The target is a peptidoglycan-binding protein from an unclassified Streptomyces, or possibly one domain of it.

Target sequence: MLSVGSRGPDVVDLQQRLQGIGLYTGAADGYFDVSLQTALRRYQTARNIPQEDGAYGPLTRVVLTAETG

Starting nanobody, numbered sequentially along the chain: QVQLQESGGGLVQAGGSLRLSCAASEHTSSISGNGWFRQAPGKEREFVAAIPRSNDGAYYADSVKGRFTISRDNAKRTQYLQMSSLKPEDTAVYYCAAFIFNKYGSFGGVEFYWGQGTQVTVSS

This is the structural model for those sequences.
């Protein structure tokens, strides 16, 4: 599960996917900051994801991957 | 409307295996992915596993990774959870799920559909 403070290529992938749907406007720099958390929460709310609020876990990942494939 | 029915639950000794099945009542090409959740008595429902329709690989909770495998047979409208190396802490009601990406629903959201649940009891 990724959250604020996480780093690495999985964070880059998350940033790029959220950029692709227009919800994240920052750099895909591989650092999970508060701006990424805000974008992720907006996604989770918009898609009615029932868990992982503000964190990127397997449920949000499967939904986002299905959308952005 | 998708209706889901789980089967394959039961009582098993620790270290054993079970295979859960989840059949959908009708086919829908709009299913975006399938998953399993579980709920132990007095606890919140927790994520176990999911697989997207695009076959981009399966996703697992850390507590089951390496022991459980999710798969799907779209022709039979059935998904499976193969459980191995079972532990008493895996005891729960297991719910299968489908999610549907609804482009024109409320705010273009994802809708989750749930089964009725099947009991898995792992004895020590």
């Amino acid at each position: 599960m990724l959250s604020v403070g996480s780093r690495g290529p999985d964070v880059v992938d998350l940033q790029q996917r959220l950029q692709g749907i227009g919800l994240y406007t920052g750099a895909a720099d591989g650092y999970f900051d508060v701006s990424l958390q805000t974008a992720l929460r907006r996604y989770q709310t918009a898609r009615n994801i029932p868990q992982e609020d503000g964190a990127y876990g397997p449920l949000t990942r499967v939904v986002l991957t299905a959308e952005t494939g | 409307q998708v209706q889901l029915q789980e089967s394959g639950g039961g009582l098993v000794q620790a270290g054993g295996s079970l295979r859960l099945s989840c059949a959908a009542s009708e086919h829908t090409s709009s299913i975006s992915g399938n998953g399993w959740f579980r709920q132990a008595p007095g606890k919140e429902r927790e994520f176990v596993a999911a697989i997207p329709r695009s076959n981009d690989g399966a996703y697992y909770a850390d507590s089951v990774k390496g022991r459980f495998t999710i798969s799907r047979d779209n022709a039979k409208r059935t998904q499976y959870l193969q459980m191995s190396s079972l532990k008493p802490e895996d005891t729960a009601v297991y719910y299968c799920a489908a999610f549907i990406f609804n482009k024109y629903g409320s705010f273009g959201g994802v809708e989750f559909y749930w089964g009725q649940g099947t009991q898995v009891t792992v004895s020590s």

All structures and binding effects described here come from computation rather than measurement.

Round 1 introduces S32F/G109S into CDR1 and CDR3 of the starting nanobody, whose placement is too uncertain to assign contacts. Predicted affinity increases, and the variant becomes the current lead. Phe32 rests against the target's helical Val63 and Ala66, while Ser109 only grazes its Ala46 and Arg47. Covering a nonpolar patch plausibly anchors the binder, although neither substitution is tested alone.

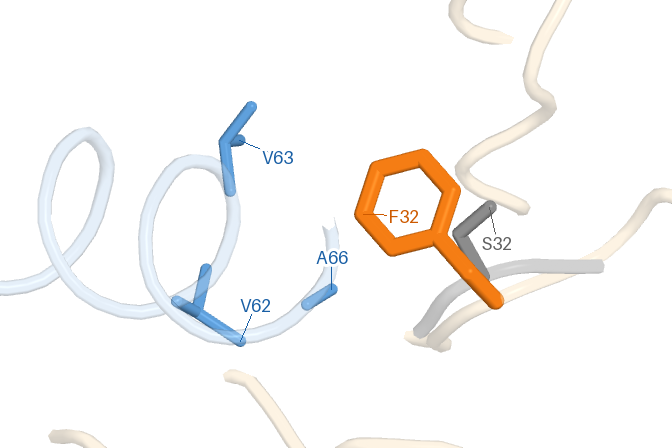
S32F near target Val62, Val63 and Ala66, with the old side chain gray, the new one orange and target residues blue. Here and below, any dashes link polar atoms that lie close in one sampled model; the discussion ignores those that don't recur across predictions.

Round 2, F32V/F101S, replaces that phenylalanine and another in CDR3, which lies against target Ala66 and Glu67. The variant is a poorer predicted binder and cannot be placed reliably. Smaller side chains probably leave too much of the helix uncovered.

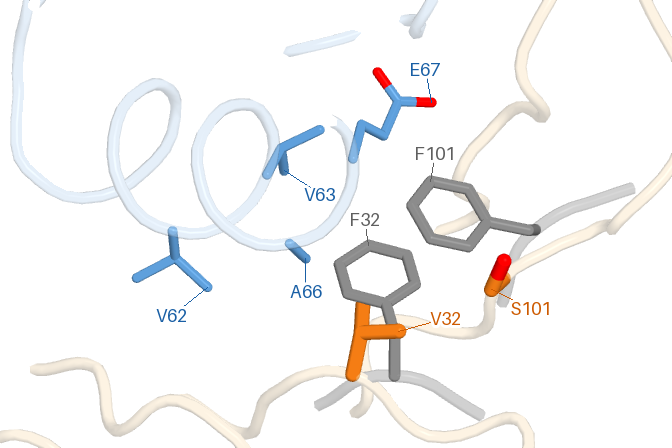
F32V/F101S with target Val62, Val63, Ala66 and Glu67.

In round 3, F32Y/V110I/F112Y alters Phe32 and two CDR3 residues. Val110 touches target Arg47 and hydrogen-bonds through its backbone to Asn48, while Phe112 meets target Pro50. Although conservative, the combination is predicted to be deleterious, and the binding geometry becomes uncertain. A hydroxyl beside nonpolar Val63, or extra bulk at binder position 110, could be responsible.

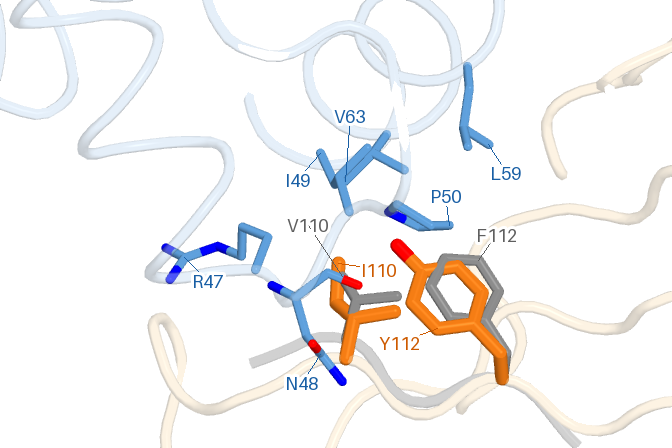
F112Y and V110I with target Arg47 to Pro50, Leu59 and Val63.

Round 4 tests G108D/F112E, replacing the Pro50 contact and a CDR3 glycine whose backbone hydrogen-bonds to target Arg47. Predicted affinity decreases sharply, and no dependable complex emerges. Despite the nearby arginine, carboxylates may be costly to bury here, and glutamate lacks the ring that covered the proline.

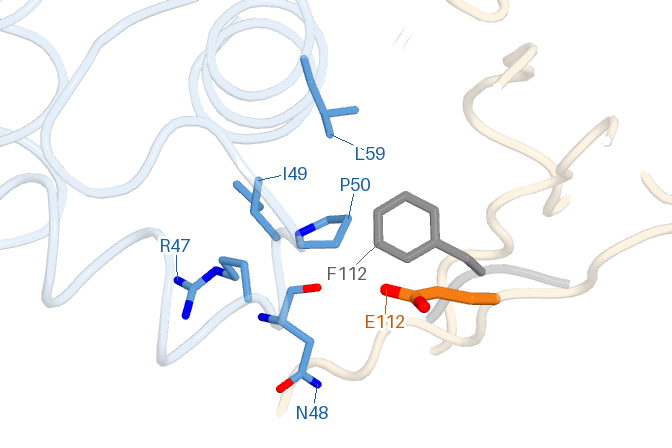
F112E, laid onto the earlier design's pose, with target Arg47 to Pro50 and Leu59.

Round 5, F107D/V110A, changes two CDR3 residues that engage target Arg47, Phe107 through a backbone hydrogen bond and Val110 through close contact. The result is expected to be a weaker binder, without a settled orientation. Backbone bonds can survive substitution, so lost nonpolar surface or the added charge is the likelier cause.

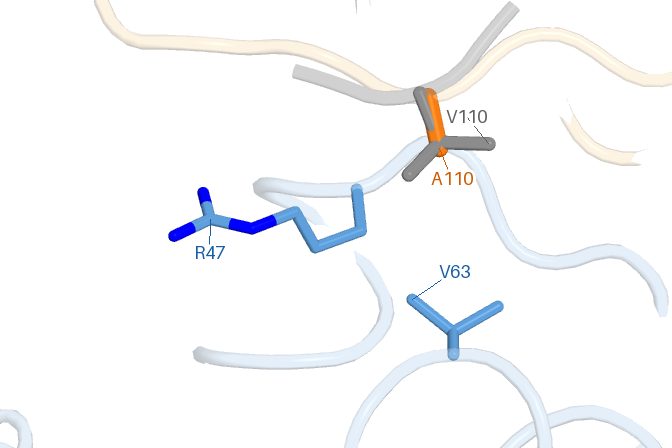
V110A with target Arg47 and Val63.

Round 6 applies F99A/F107A, trimming Phe107 and the CDR3 ring that covers target Leu59 and Val62. This variant is inferior by the score, and its position is unresolved. Methyl groups presumably cannot fill the space left by the rings.

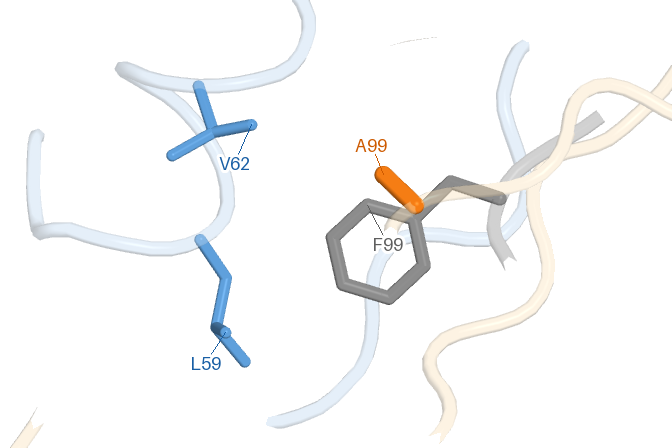
F99A with target Leu59 and Val62.

Round 7 pairs N34M/G108L. Asn34 in CDR1 has no persistent target contact, and Gly108 offers only its backbone bond to target Arg47. Predicted affinity increases greatly, making this the current lead. Leu108 keeps the bond and nestles against target Arg47 and Glu67, while the binder's Phe112 now also reaches Leu59. Leucine probably covers the aliphatic portions of those charged side chains, bridging two helices. Met34 makes no lasting contact, but could contribute indirectly.

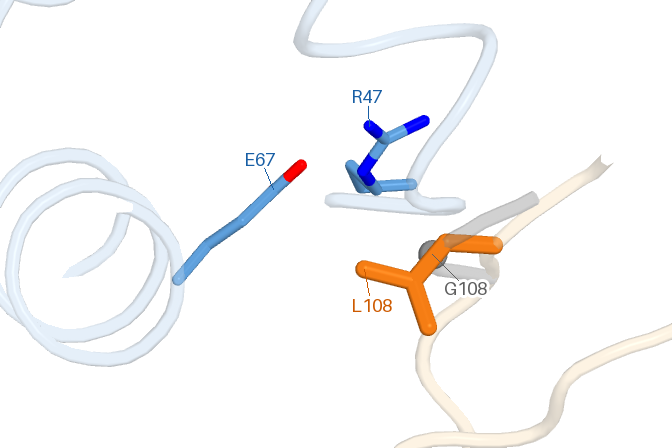
G108L with target Arg47 and Glu67.

In round 8, P52L/F112Y replaces a CDR2 proline that just brushes target Val62 and the phenylalanine lying on target Pro50 and Leu59. The pair is predicted to be beneficial and is carried forward. Leu52 reaches target Thr65 and Ala66, and Tyr112 shifts to Asn48, touching it and hydrogen-bonding to its backbone. Ser109 now bonds to the target's Ala46 backbone, and Val110 gains a backbone-to-backbone bond with Arg47 and contact with Val63. Wider helix coverage and added hydrogen bonds may both help. Since F112Y also appears in round 3, that loss may reflect its companions or the earlier background.

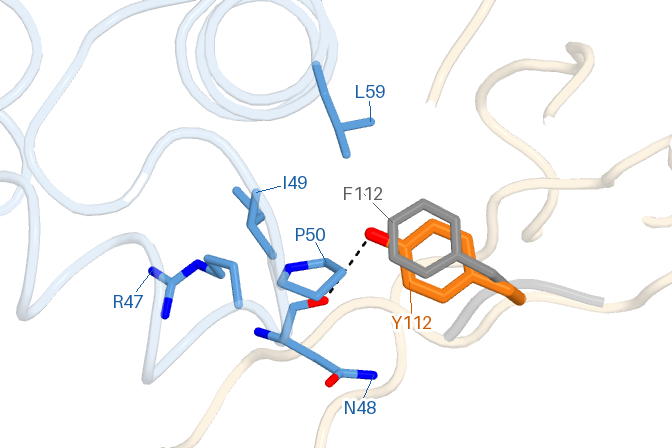
F112Y with target Arg47 to Pro50 and Leu59.

Round 9 tries Y59F/F99Y/L108I. Tyr59 in CDR2 leans on target Arg61 and Val62, Phe99 on Val62, and Leu108 on Arg47 and Glu67. The variant is a much poorer predicted binder. Phe59 adds target Thr65 and Tyr99 adds Leu59, but Ile108 no longer reaches Glu67. Val110 loses its newly gained contacts, and the backbone bond to target Gln51 passes from framework Phe47 to the binder's Arg45. Isoleucine's branching near the backbone may unsettle CDR3, though the other substitutions could share the blame.

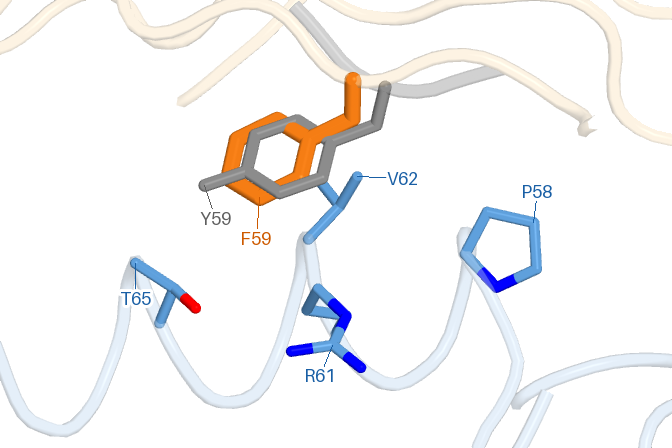
Y59F with target Pro58, Arg61, Val62 and Thr65.

Round 10, F32I/F101D, revisits the rings over target Val63, Ala66 and Glu67. Predicted affinity decreases steeply, leaving no trustworthy model of the complex. Both aromatic surfaces are gone, and Asp101 would probably be repelled by the target's Glu67.

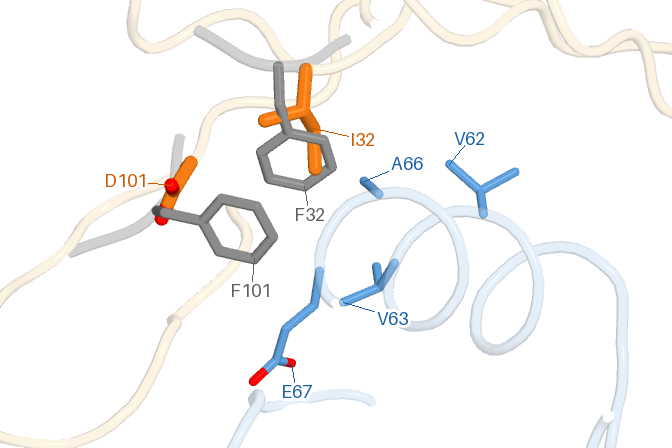
F32I/F101D with target Val62, Val63, Ala66 and Glu67.

Round 11 makes Y59I/F99M/Y112L, exchanging the aromatic residues on target Arg61, Val62 and Asn48 for nonaromatic ones. A weaker binder is expected. Ile59 retains its partners and adds target Pro58, but Met99 only skims Val62 and Leu112 disengages. The binder's Phe47, Ser109 and Val110 also lose hydrogen bonds to Gln51, Ala46 and Asn48, respectively. Leucine cannot replace the tyrosine hydroxyl, which may help hold this polar edge together.

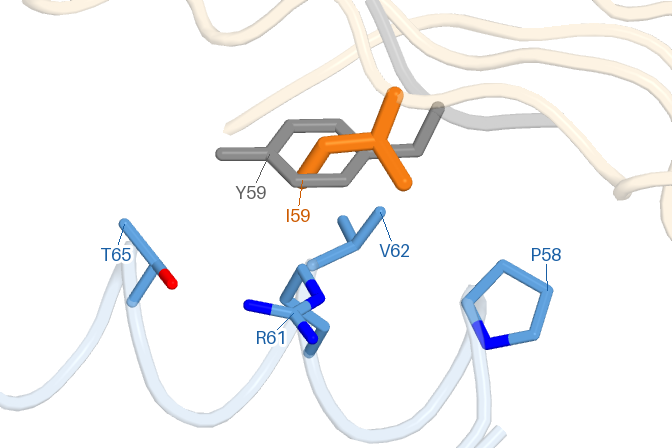
Y59I with target Pro58, Arg61, Val62 and Thr65.

In round 12, L52F/F99R changes the leucine on target Thr65 and Ala66 and the phenylalanine on Val62. The pair is predicted to be strongly deleterious, and the binder's placement becomes doubtful. Arginine would bring charge onto a hydrophobic surface, while Phe52 may crowd the helix.

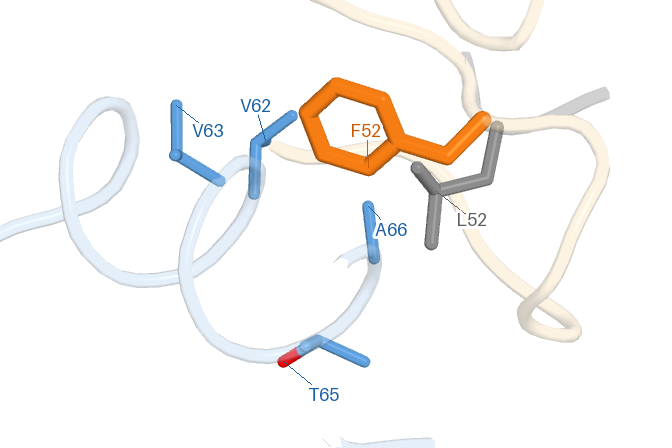
L52F, laid onto the earlier design's pose, with target Val62, Val63, Thr65 and Ala66.

Round 13, L108G/Y112R, removes the leucine spanning target Arg47 and Glu67 and replaces the tyrosine at Asn48. By the score, the variant is far inferior. Gly108 retains only the backbone bond, and Arg112 bonds to the target backbone at Arg47 and Asn48. The binder's Phe47, Leu52 and Phe99 lose their holds on Gln51, Thr65 and Val62, respectively. Hydrogen bonds apparently cannot make up for the lost nonpolar contact, consistent with round 7.

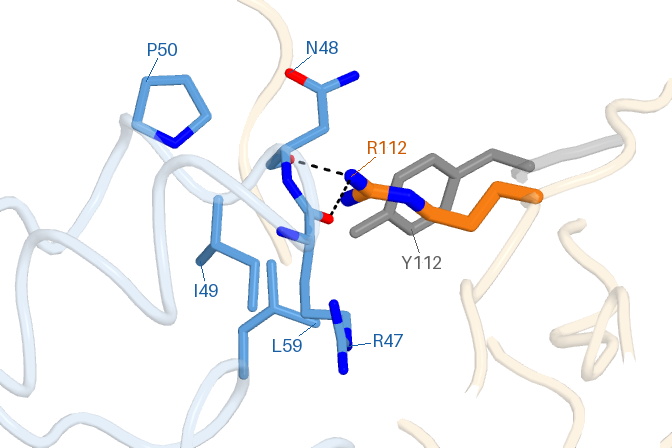
Y112R with target Arg47 to Pro50 and Leu59.

Round 14 introduces G33A/I100A/N102R at CDR1 and CDR3 positions with no sustained target contact. The variant is a better predicted binder and becomes the current lead. Ala33 lightly touches target Val62, while Ala100 and Arg102 remain unengaged. Leu52 trades target Thr65 for Val62, Phe99 leaves Val62, and Val110 leaves Val63. These contacts do not explain the gain, which might arise from loop conformation.

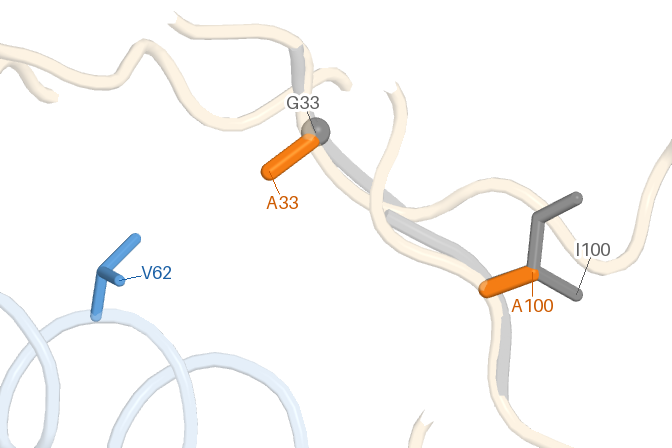
G33A and I100A with target Val62.

Round 15 tests F99L/F107L, whose original rings now lie on target Leu59 and Ala46, respectively. The change is predicted to be roughly neutral and is not retained. Leu99 grazes target Leu59 and Val63, Leu107 grazes Ala46, and Val110 regains Val63. Leucine seems to preserve enough hydrophobic bulk at both positions.

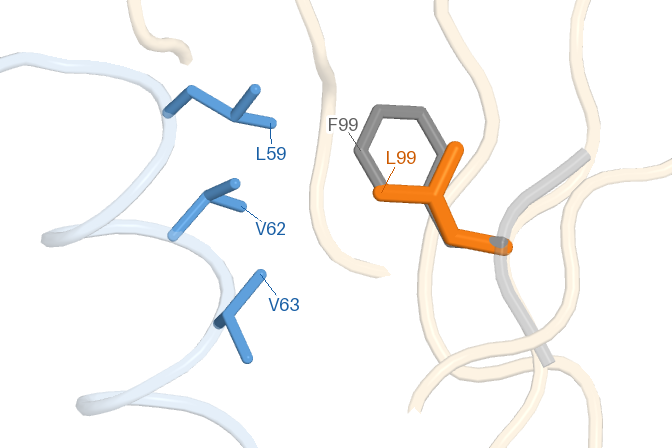
F99L with target Leu59, Val62 and Val63.

Round 16, F32K/F101I, again replaces the phenylalanines covering target Val63, Ala66 and Glu67. Predicted affinity decreases. Ile101 keeps its contacts and Phe99 picks up target Val63, but Lys32 retains only a slight touch on Ala66. Ser109 and Tyr112 lose their bonds to the target backbone. Lysine is probably a poor cover for the nonpolar patch, although isoleucine may also contribute.

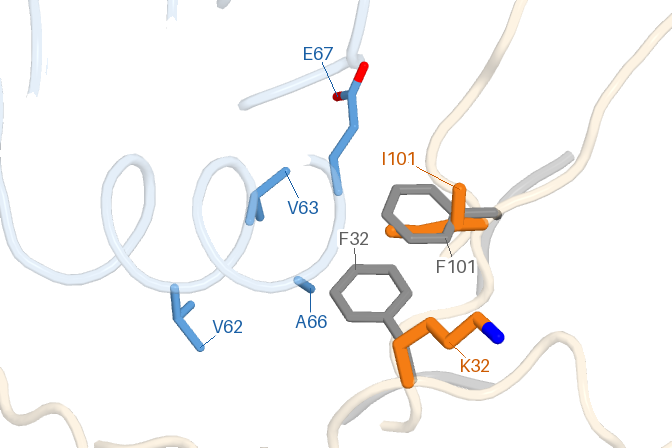
F101I and F32K with target Val62, Val63, Ala66 and Glu67.

The best design overall is that of round 14, carrying S32F/G33A/N34M/P52L/I100A/N102R/G108L/G109S/F112Y. It is expected to be a far stronger binder than the starting nanobody, and its interface is modelled with confidence.

Final sequence: QVQLQESGGGLVQAGGSLRLSCAASEHTSSIFAMGWFRQAPGKEREFVAAILRSNDGAYYADSVKGRFTISRDNAKRTQYLQMSSLKPEDTAVYYCAAFAFRKYGSFLSVEYYWGQGTQVTVSS

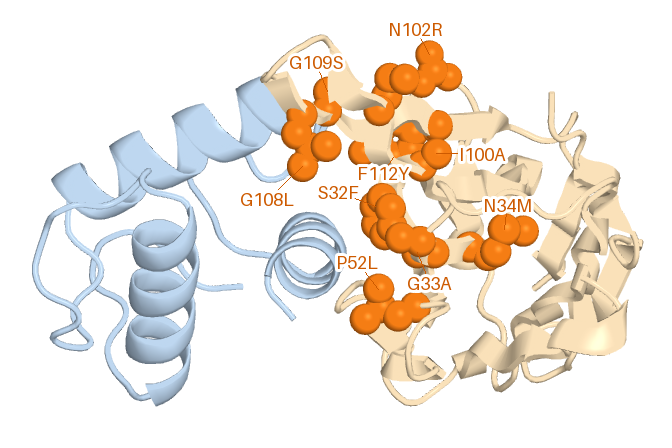
The final complex, with the target pale blue, the binder pale orange and side chains differing from the start as orange spheres.

The predictions favor broad nonpolar coverage of the target helix running from Pro58 to Glu67. The binder's Phe32 and Phe101 cover Val63, Ala66 and Glu67, and every variant replacing either fares worse. Its Ala50, Leu52 and Tyr59 surround Val62, while framework Phe37 and Phe47 join Phe99 on Leu59. Binder positions 99 and 107 appear to need hydrophobic bulk, with leucine about as suitable as phenylalanine.

Around target Ala46, Arg47 and Asn48, the predictions favor hydrogen bonds supported by close nonpolar contact. The binder's Leu108 spans Arg47 and Glu67, its backbone at positions 108 and 110 bonds to Arg47 and Asn48, and Ser109 and Tyr112 bond to the target backbone. The backbone of framework Phe47 adds a bond to Gln51.

Because substitutions are always tested together, the cautions remain inferences. The predictions argue against charged side chains at binder positions 32, 99, 101, 107, 108 and 112, against small ones in place of the contacting rings, and against replacing Leu108, even with isoleucine.